The target was a DUF7344 domain-containing protein from Haloferacales, possibly a single domain of it, with the sequence: MEQQTNSVTTSTALELLKNPCRKALLQQLILVEQQPVHLDHLIGLLPDGNSPEAQAQLKTELHHIHLPKLADADVIAYNQTDETISYRSTRKIEKLIDFIDTSL

The starting binder was a 120-residue nanobody (VHH) with the sequence: QVQLQESGGGLVQPGGSLRLSCTASESLRSFFIMGWYRQISGKERELVARILTSSDVADYSDSVKGRFTITRDNTKNTVYLQMNSLKRGDTAVYYCNARTNDDDYDEDIWGQGTQVTVSS

The site was largely helical. On one side lay the target's Gln27, Gln28, Ile30 and Leu31, followed by Val32 and Glu33 in a loop; on the other lay a charged stretch including Arg91, Glu94, Lys95, Asp98 and Asp101. The nanobody, numbered sequentially rather than by an antibody scheme, met this surface with all three complementarity-determining regions (CDRs) and part of its framework. All structures and binding effects described here were computed, not measured, and may be mistaken. Each mutant was made from the best design so far and compared with it, and mutations were carried forward only where stated.

The first mutant changed threonine 100 to serine in CDR3, where the threonine had no steady contact with the target. It was expected to bind about as well as the starting design. The serine only grazed the target's Arg91, and the missing methyl group apparently mattered little.

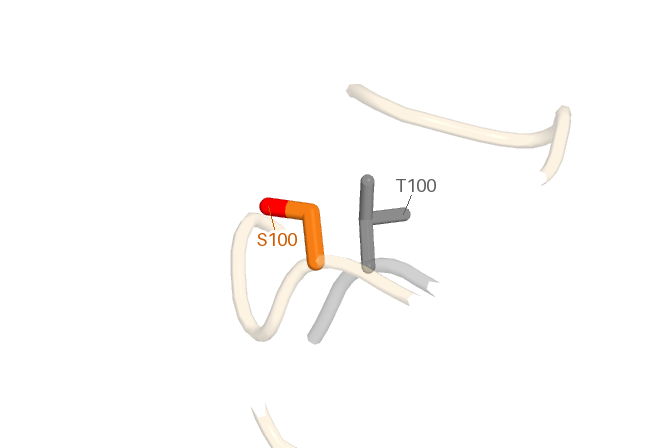
Threonine 100 to serine, with no target residue near enough to draw; in all close-ups the old side chain is gray, the new one orange and the target's residues blue. The close-ups each come from a single predicted structure, whose polar contacts are dashed; the text goes by what most predictions agree on, which may be fewer bonds.

Two CDR3 mutations followed together, aspartate 106 to serine and aspartate 108 to asparagine. Neither aspartate had touched the target consistently. Predicted binding was essentially unchanged. Ser106 brushed the target's Arg91, Asn108 stayed clear, and the binder's Arg99 gained a salt bridge to Glu94, which was evidently not enough to shift the outcome.

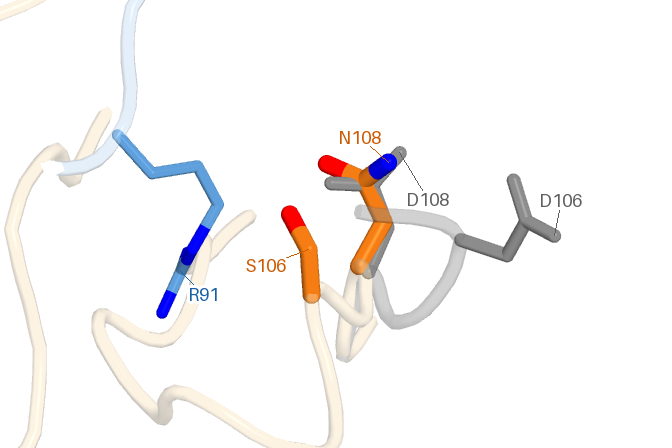
Aspartate 106 to serine and aspartate 108 to asparagine near the target's Arg91, with the old binder laid onto the new pose.

In CDR2, the next mutant changed serine 54 to leucine. The serine had hydrogen-bonded to the target's Asp98 and rested against Asp101. This mutant was expected to be a far weaker binder, and no reliable pose was obtained for it. A bulky, nonpolar side chain was probably hard to accommodate beside two carboxylates that had suited a small polar one.

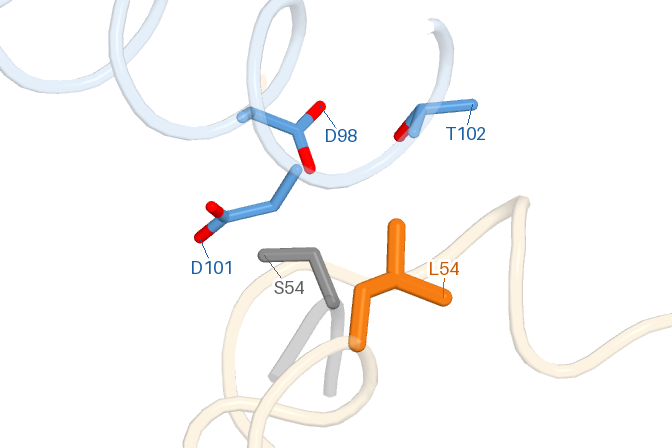
Serine 54 to leucine, with the target's Asp98, Asp101 and Thr102.

Mutation of phenylalanine 32 to arginine replaced a CDR1 ring that lay against the target's Ile30, Glu94 and Asp98. A weaker binder was predicted. The arginine formed a salt bridge with Glu94, but it also pressed against the target's Arg91, bringing like charges together. That repulsion and the loss of the ring's packing probably outweighed the new ion pair.

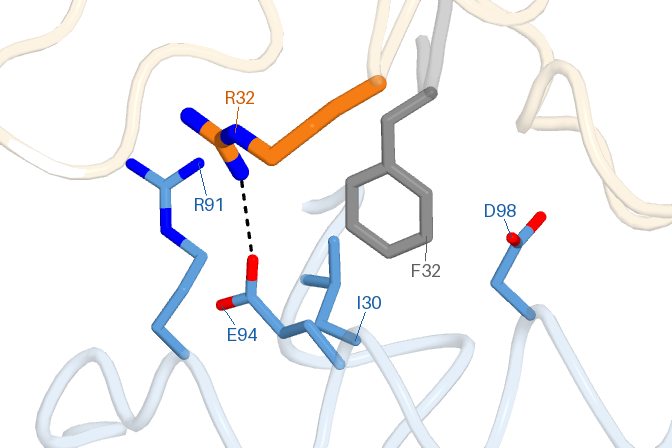
Phenylalanine 32 to arginine, with the target's Ile30, Arg91, Glu94 and Asp98.

Serine 30 to arginine, in CDR1, was then combined with threonine 100 to serine. Neither original residue had a stable contact with the target. The pair was expected to make the binder neither stronger nor weaker. Both new side chains also stayed out of contact, so the added positive charge found no partner across the interface.

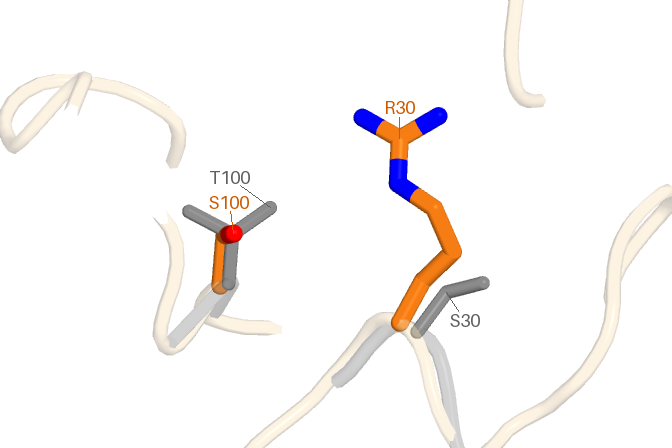
Serine 30 to arginine and threonine 100 to serine, with no target residue close enough to be drawn.

Another CDR1 mutant changed isoleucine 33 to leucine, at a position that packed against the target's Leu31. It was expected to be a weaker binder. The leucine made only marginal contact with Leu31. Since the two side chains are isomers, the likely cause was shape: isoleucine branches closer to the backbone and seemed to fill this space better.

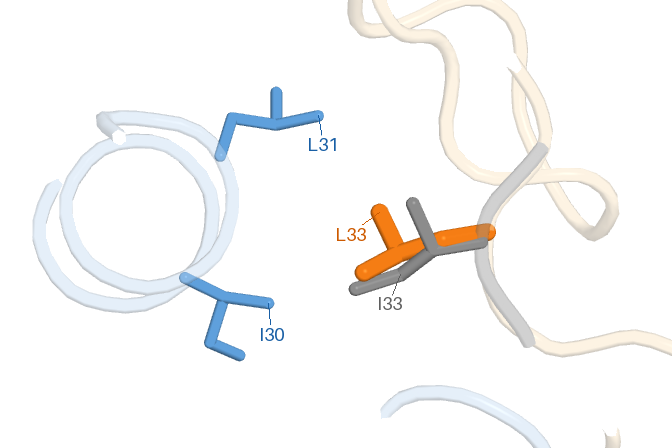
Isoleucine 33 to leucine, with the target's Ile30 and Leu31.

With tyrosine 105 to phenylalanine, a hydroxyl was removed from a CDR3 residue that only skimmed the target's Arg91. The mutant was expected to be a comparable binder. Phenylalanine kept the same faint contact, suggesting that the hydroxyl contributed little.

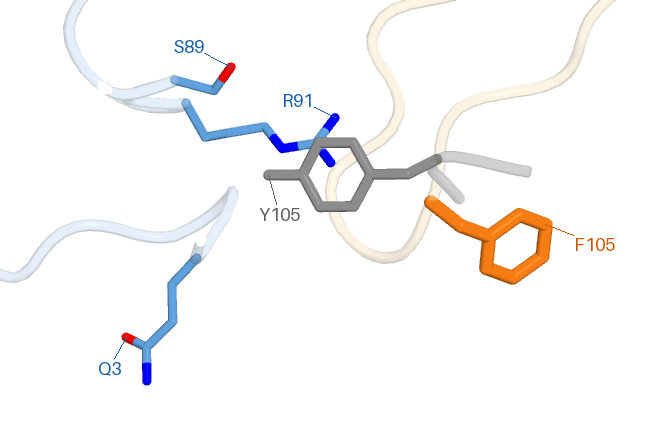
Tyrosine 105 to phenylalanine, with the target's Gln3, Ser89 and Arg91.

The mutation of isoleucine 51 to serine concerned a CDR2 residue in only slight contact with the target's Leu31. This mutant was expected to be a stronger binder and became the best design so far. Ser51 was itself no more involved, but the contacts around it changed. The binder's framework residue Tyr37 gained a hydrogen bond to Glu33, and its Val57 packed against Gln28, while Ser54 lost its hydrogen bond to Asp98. The benefit was therefore probably indirect, perhaps a small resettling of CDR2. It also suggested that the earlier Leu54 had suffered from more than the loss of that hydrogen bond.

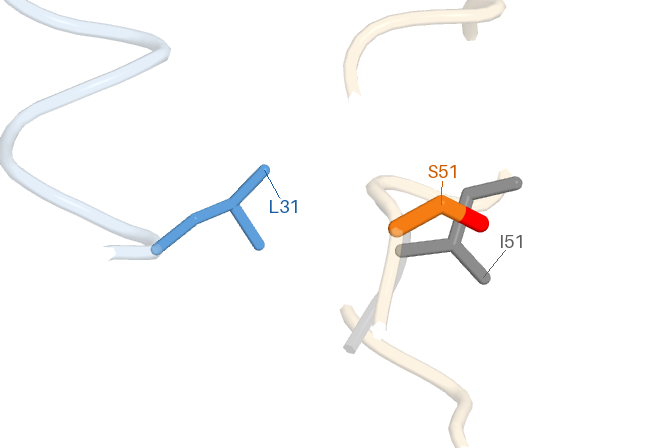
Isoleucine 51 to serine, with the target's Leu31.

On this background, phenylalanine 32 to tyrosine was paired with arginine 50 to proline. Phe32 had packed against the target's Ile30, Glu94 and Asp98. Arg50, in CDR2, had lain against Leu31 and Glu33, hydrogen-bonding to the backbone of the former and forming a salt bridge with the latter. The expectation was of a much weaker binder, and the complex could not be modelled with confidence. Proline could make neither of the arginine's polar interactions and may have distorted the strand, although a contribution from the tyrosine could not be excluded.

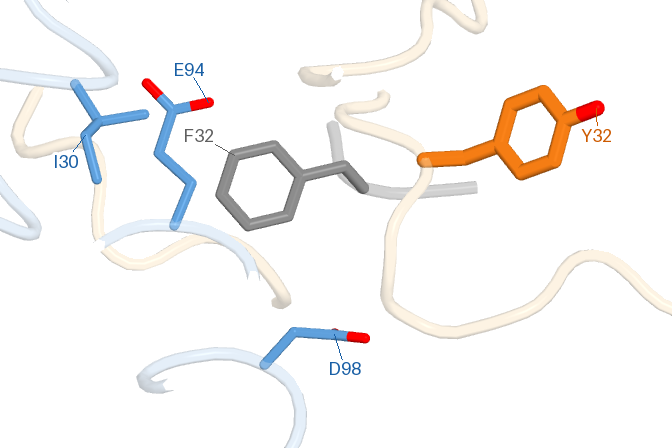
Phenylalanine 32 to tyrosine, laid onto the earlier design's pose, with the target's Ile30, Glu94 and Asp98.

The following mutant combined phenylalanine 32 to leucine with leucine 52 to isoleucine. Besides the ring's contacts with the target's Ile30, Glu94 and Asp98, this involved CDR2, where Leu52 sat against Gln27 and Leu31. It was expected to be a far weaker binder and gave no dependable pose. Both mutations preserved hydrophobic character, so size or shape was the more likely problem, at either position or both.

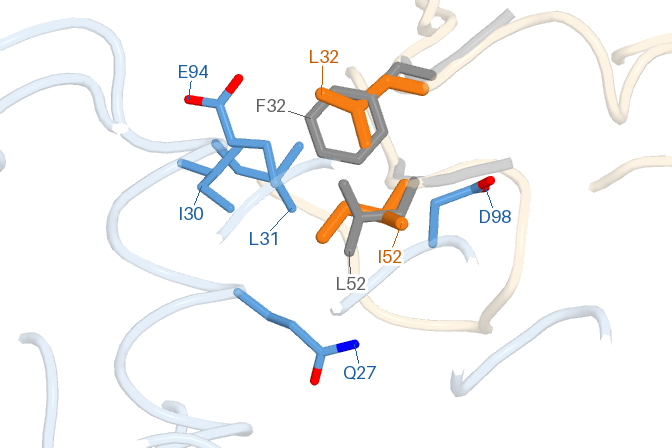
Phenylalanine 32 to leucine and leucine 52 to isoleucine, with the target's Gln27, Ile30, Leu31, Glu94 and Asp98.

The binder's other close neighbor of the target's Leu31 in CDR1 was revisited with isoleucine 33 to phenylalanine. Predicted binding weakened greatly. The ring reached Ile30 as well as Leu31, and the binder's Arg29 gained a salt bridge to Asp98, but Phe32 lost its packing against Asp98 and Val57 its packing against Gln28. The larger residue seemed to have made room for itself at its neighbors' expense. Together with the leucine mutant, this pointed to a space closely fitted to isoleucine.

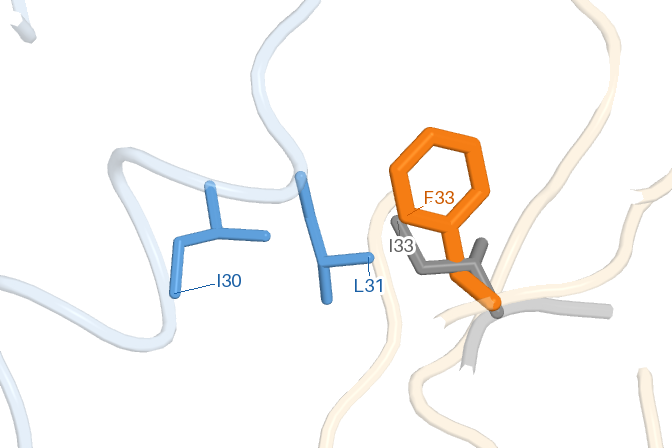
Isoleucine 33 to phenylalanine, with the target's Ile30 and Leu31.

Next came leucine 52 to serine together with asparagine 101 to arginine. The leucine had packed against the target's Gln27 and Leu31, whereas the CDR3 asparagine by now only brushed Glu94 and Lys95. A far weaker binder was expected, with no well-defined pose. Serine would have given up nonpolar packing, and arginine would have placed a positive charge near the target's Arg91 and Lys95, but the two effects could not be separated.

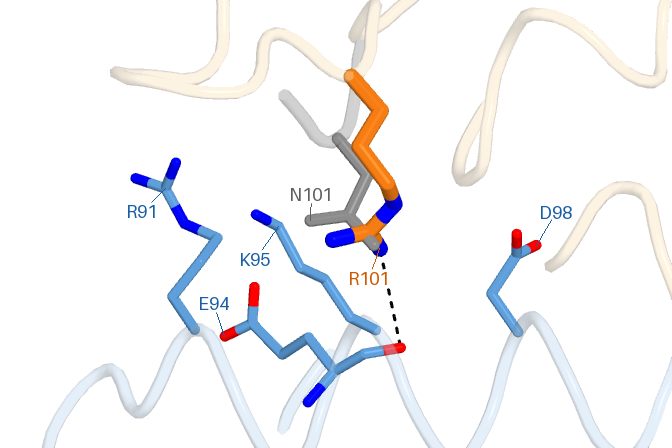
Asparagine 101 to arginine, with the target's Arg91, Glu94, Lys95 and Asp98.

A single mutation, leucine 52 to glycine, removed the side chain that touched the target's Gln27 and Leu31 altogether. This mutant too was expected to be a much weaker binder, and it could not be placed reliably on the target. Lost packing was the simplest explanation, possibly compounded by a more flexible loop.

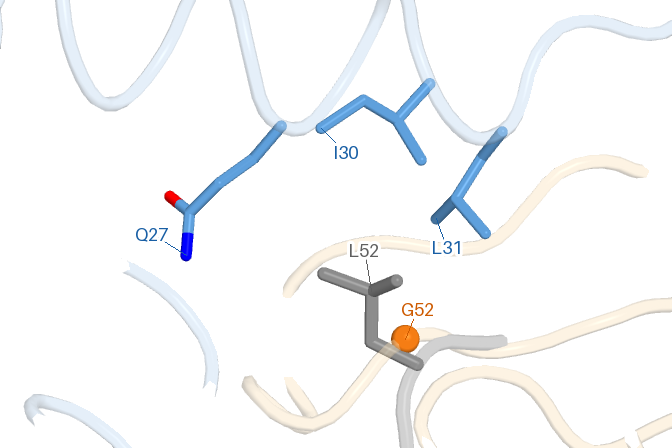
Leucine 52 to glycine, with the target's Gln27, Ile30 and Leu31.

The same contact with the target's Gln27 and Leu31 was altered by leucine 52 to tryptophan. The mutant was expected to be a stronger binder, and it took over as the best design so far. Trp52 kept both contacts, extended to Ile30, Glu94 and Ile97, and hydrogen-bonded to the backbone of Gln27. Elsewhere in the binder, Arg50 gained a hydrogen bond to the backbone of Ile30 and Arg99 a salt bridge to Glu94. Phe32 exchanged its contact with Ile30 for one with Lys95, and Val57 came away from Leu31. The broad indole, with its hydrogen-bond donor, appeared to span both sides of the site, filling space that leucine had left open.

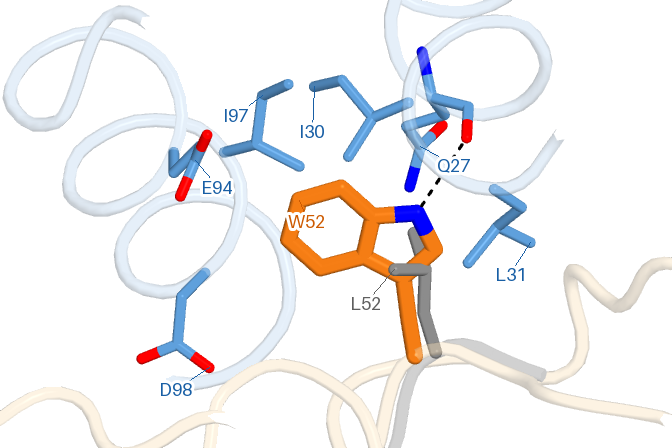
Leucine 52 to tryptophan, with the target's Gln27, Ile30, Leu31, Glu94, Ile97 and Asp98.

In the design carrying Ser51 and Trp52, aspartate 102 to glutamate lengthened a CDR3 residue that formed a backbone hydrogen bond with the target's Arg91. The result was expected to be a far weaker binder, for which no trustworthy pose emerged. The contacts did not explain so large an effect, since the charge was retained and a backbone bond need not depend on the side chain. Aspartate may have helped to shape the loop.

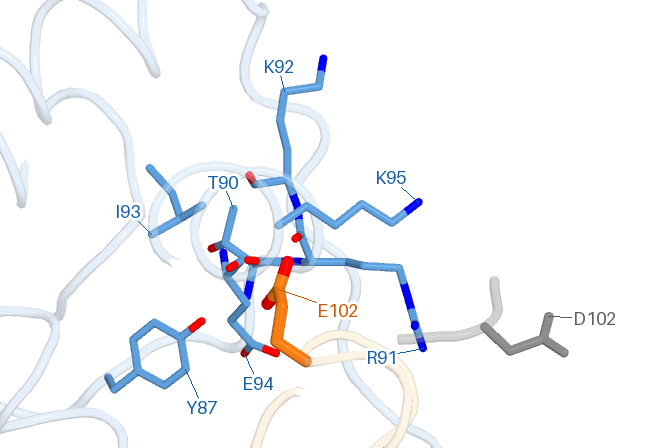
Aspartate 102 to glutamate, laid onto the earlier design's pose, with target residues including Thr90, Arg91, Glu94 and Lys95.

A further CDR3 mutant joined threonine 100 to serine with aspartate 106 to proline. Thr100 had been just within reach of the target's Arg91, and Asp106 had made no steady contact. A stronger binder was expected, and both mutations were carried into the best design so far. Ser100 and the neighboring Asn101 each gained a backbone hydrogen bond with Arg91, which Pro106 touched only lightly. Proline restricts the backbone and may have steadied the loop in a suitable conformation. However, Ser100 had been neutral only in an earlier background and Pro106 was never tried alone, so the credit belonged to the pair.

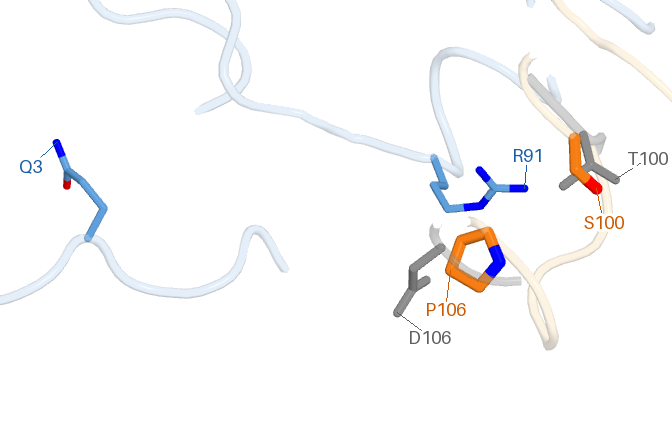
Threonine 100 to serine and aspartate 106 to proline, with the target's Gln3 and Arg91.

Phenylalanine 32 to leucine and tryptophan 52 to leucine were then introduced together. Phe32 had been lying against the target's Glu94, Lys95 and Asp98, and Trp52 had stretched from Gln27, Ile30 and Leu31 across to Glu94 and Ile97. The mutant was expected to be a much weaker binder. Leu32 retained only Glu94, and Leu52 only Gln27 and Leu31, without the hydrogen bond. The binder's Val57 moved from Gln28 back to Leu31, its Leu47 left Glu33, and its Arg99 lost the salt bridge to Glu94. The smaller side chains apparently could not cover the surface that the rings had covered.

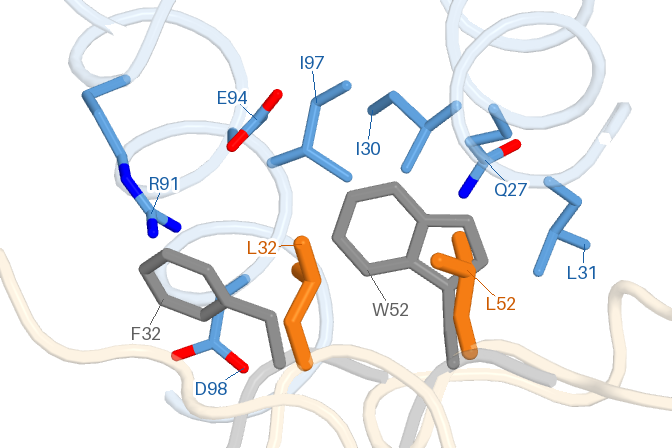
Phenylalanine 32 to leucine and tryptophan 52 to leucine, with target residues including Gln27, Ile30, Leu31, Glu94, Ile97 and Asp98.

Arginine 50 to tyrosine replaced the residue that packed against the target's Leu31, hydrogen-bonded to its backbone and formed a salt bridge with Glu33. Far weaker binding was predicted, and the pose was left uncertain. A rigid, neutral ring could not supply the ion pair and was unlikely to reproduce the backbone bond. This agreed with the earlier mutant containing Pro50, and showed that replacing the arginine was by itself enough for a large predicted loss.

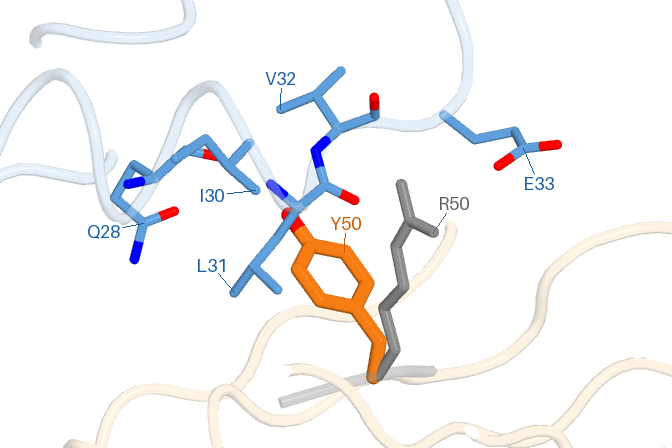
Arginine 50 to tyrosine, laid onto the earlier design's pose, with the target's Gln28, Ile30, Leu31, Val32 and Glu33.

Alanine 58 to glycine, in CDR2, was combined with serine 100 to glycine. Ala58 had grazed the target's Gln28 and Leu31, and Ser100 had formed a backbone hydrogen bond with Arg91. This mutant was expected to be a far weaker binder. Gly100 kept its bond and Gly58 gained a backbone hydrogen bond with Gln28, while the binder's Asn101 lost its own with Arg91. These changes hardly accounted for the size of the effect; greater flexibility from one or both glycines was a plausible cause.

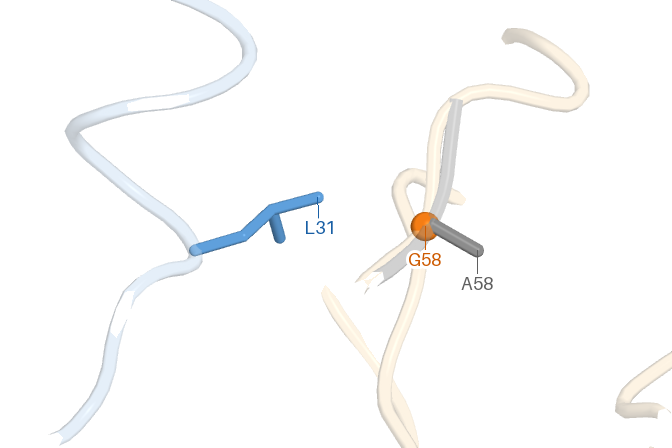
Alanine 58 to glycine, with the target's Leu31.

The best design overall carried isoleucine 51 to serine, leucine 52 to tryptophan, threonine 100 to serine and aspartate 106 to proline. It was expected to be a far stronger binder than the starting nanobody, and its interface was modelled with confidence. Its sequence was: QVQLQESGGGLVQPGGSLRLSCTASESLRSFFIMGWYRQISGKERELVARSWTSSDVADYSDSVKGRFTITRDNTKNTVYLQMNSLKRGDTAVYYCNARSNDDDYPEDIWGQGTQVTVSS

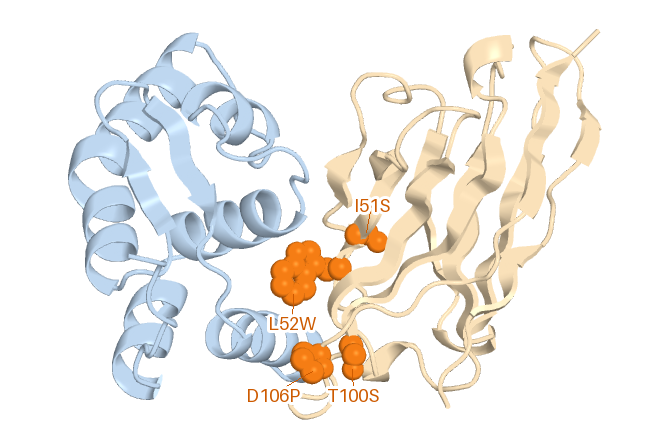
The final complex, with the target in pale blue, the binder in pale orange and the side chains that differ from the start as orange spheres.

Taken together, the predictions favored closely fitted packing around the target's Ile30 and Leu31, flanked by polar contacts. Binder position 52 preferred tryptophan, which could reach Ile97 while hydrogen-bonding to the backbone of Gln27. Position 33 preferred isoleucine against Leu31, and position 32 phenylalanine along Glu94, Lys95 and Asp98. Arginine was favored at position 50, engaging both the backbone of Leu31 and the charge of Glu33, a residue also contacted by the binder's Tyr37 and Leu47. Serine was favored over larger nonpolar residues at 51 and 54. In CDR3, the preferred arrangement paired Ser100 with Pro106 and kept Asp102. Binder residues 100 and 101 then made backbone hydrogen bonds with the target's Arg91, while the binder's Arg99 paired with Glu94 and its Asp103 with Arg91 and Lys95.

The predictions argued against shrinking the aromatic residues at 32 and 52, reshaping Ile33, replacing Arg50, placing a bulky nonpolar group beside the target's Asp98 and Asp101, bringing positive charge close to its Arg91, or introducing glycines into the contacting loops. Neither a chemically conservative mutation nor an additional salt bridge was a dependable guide to predicted binding unless the surrounding fit was preserved.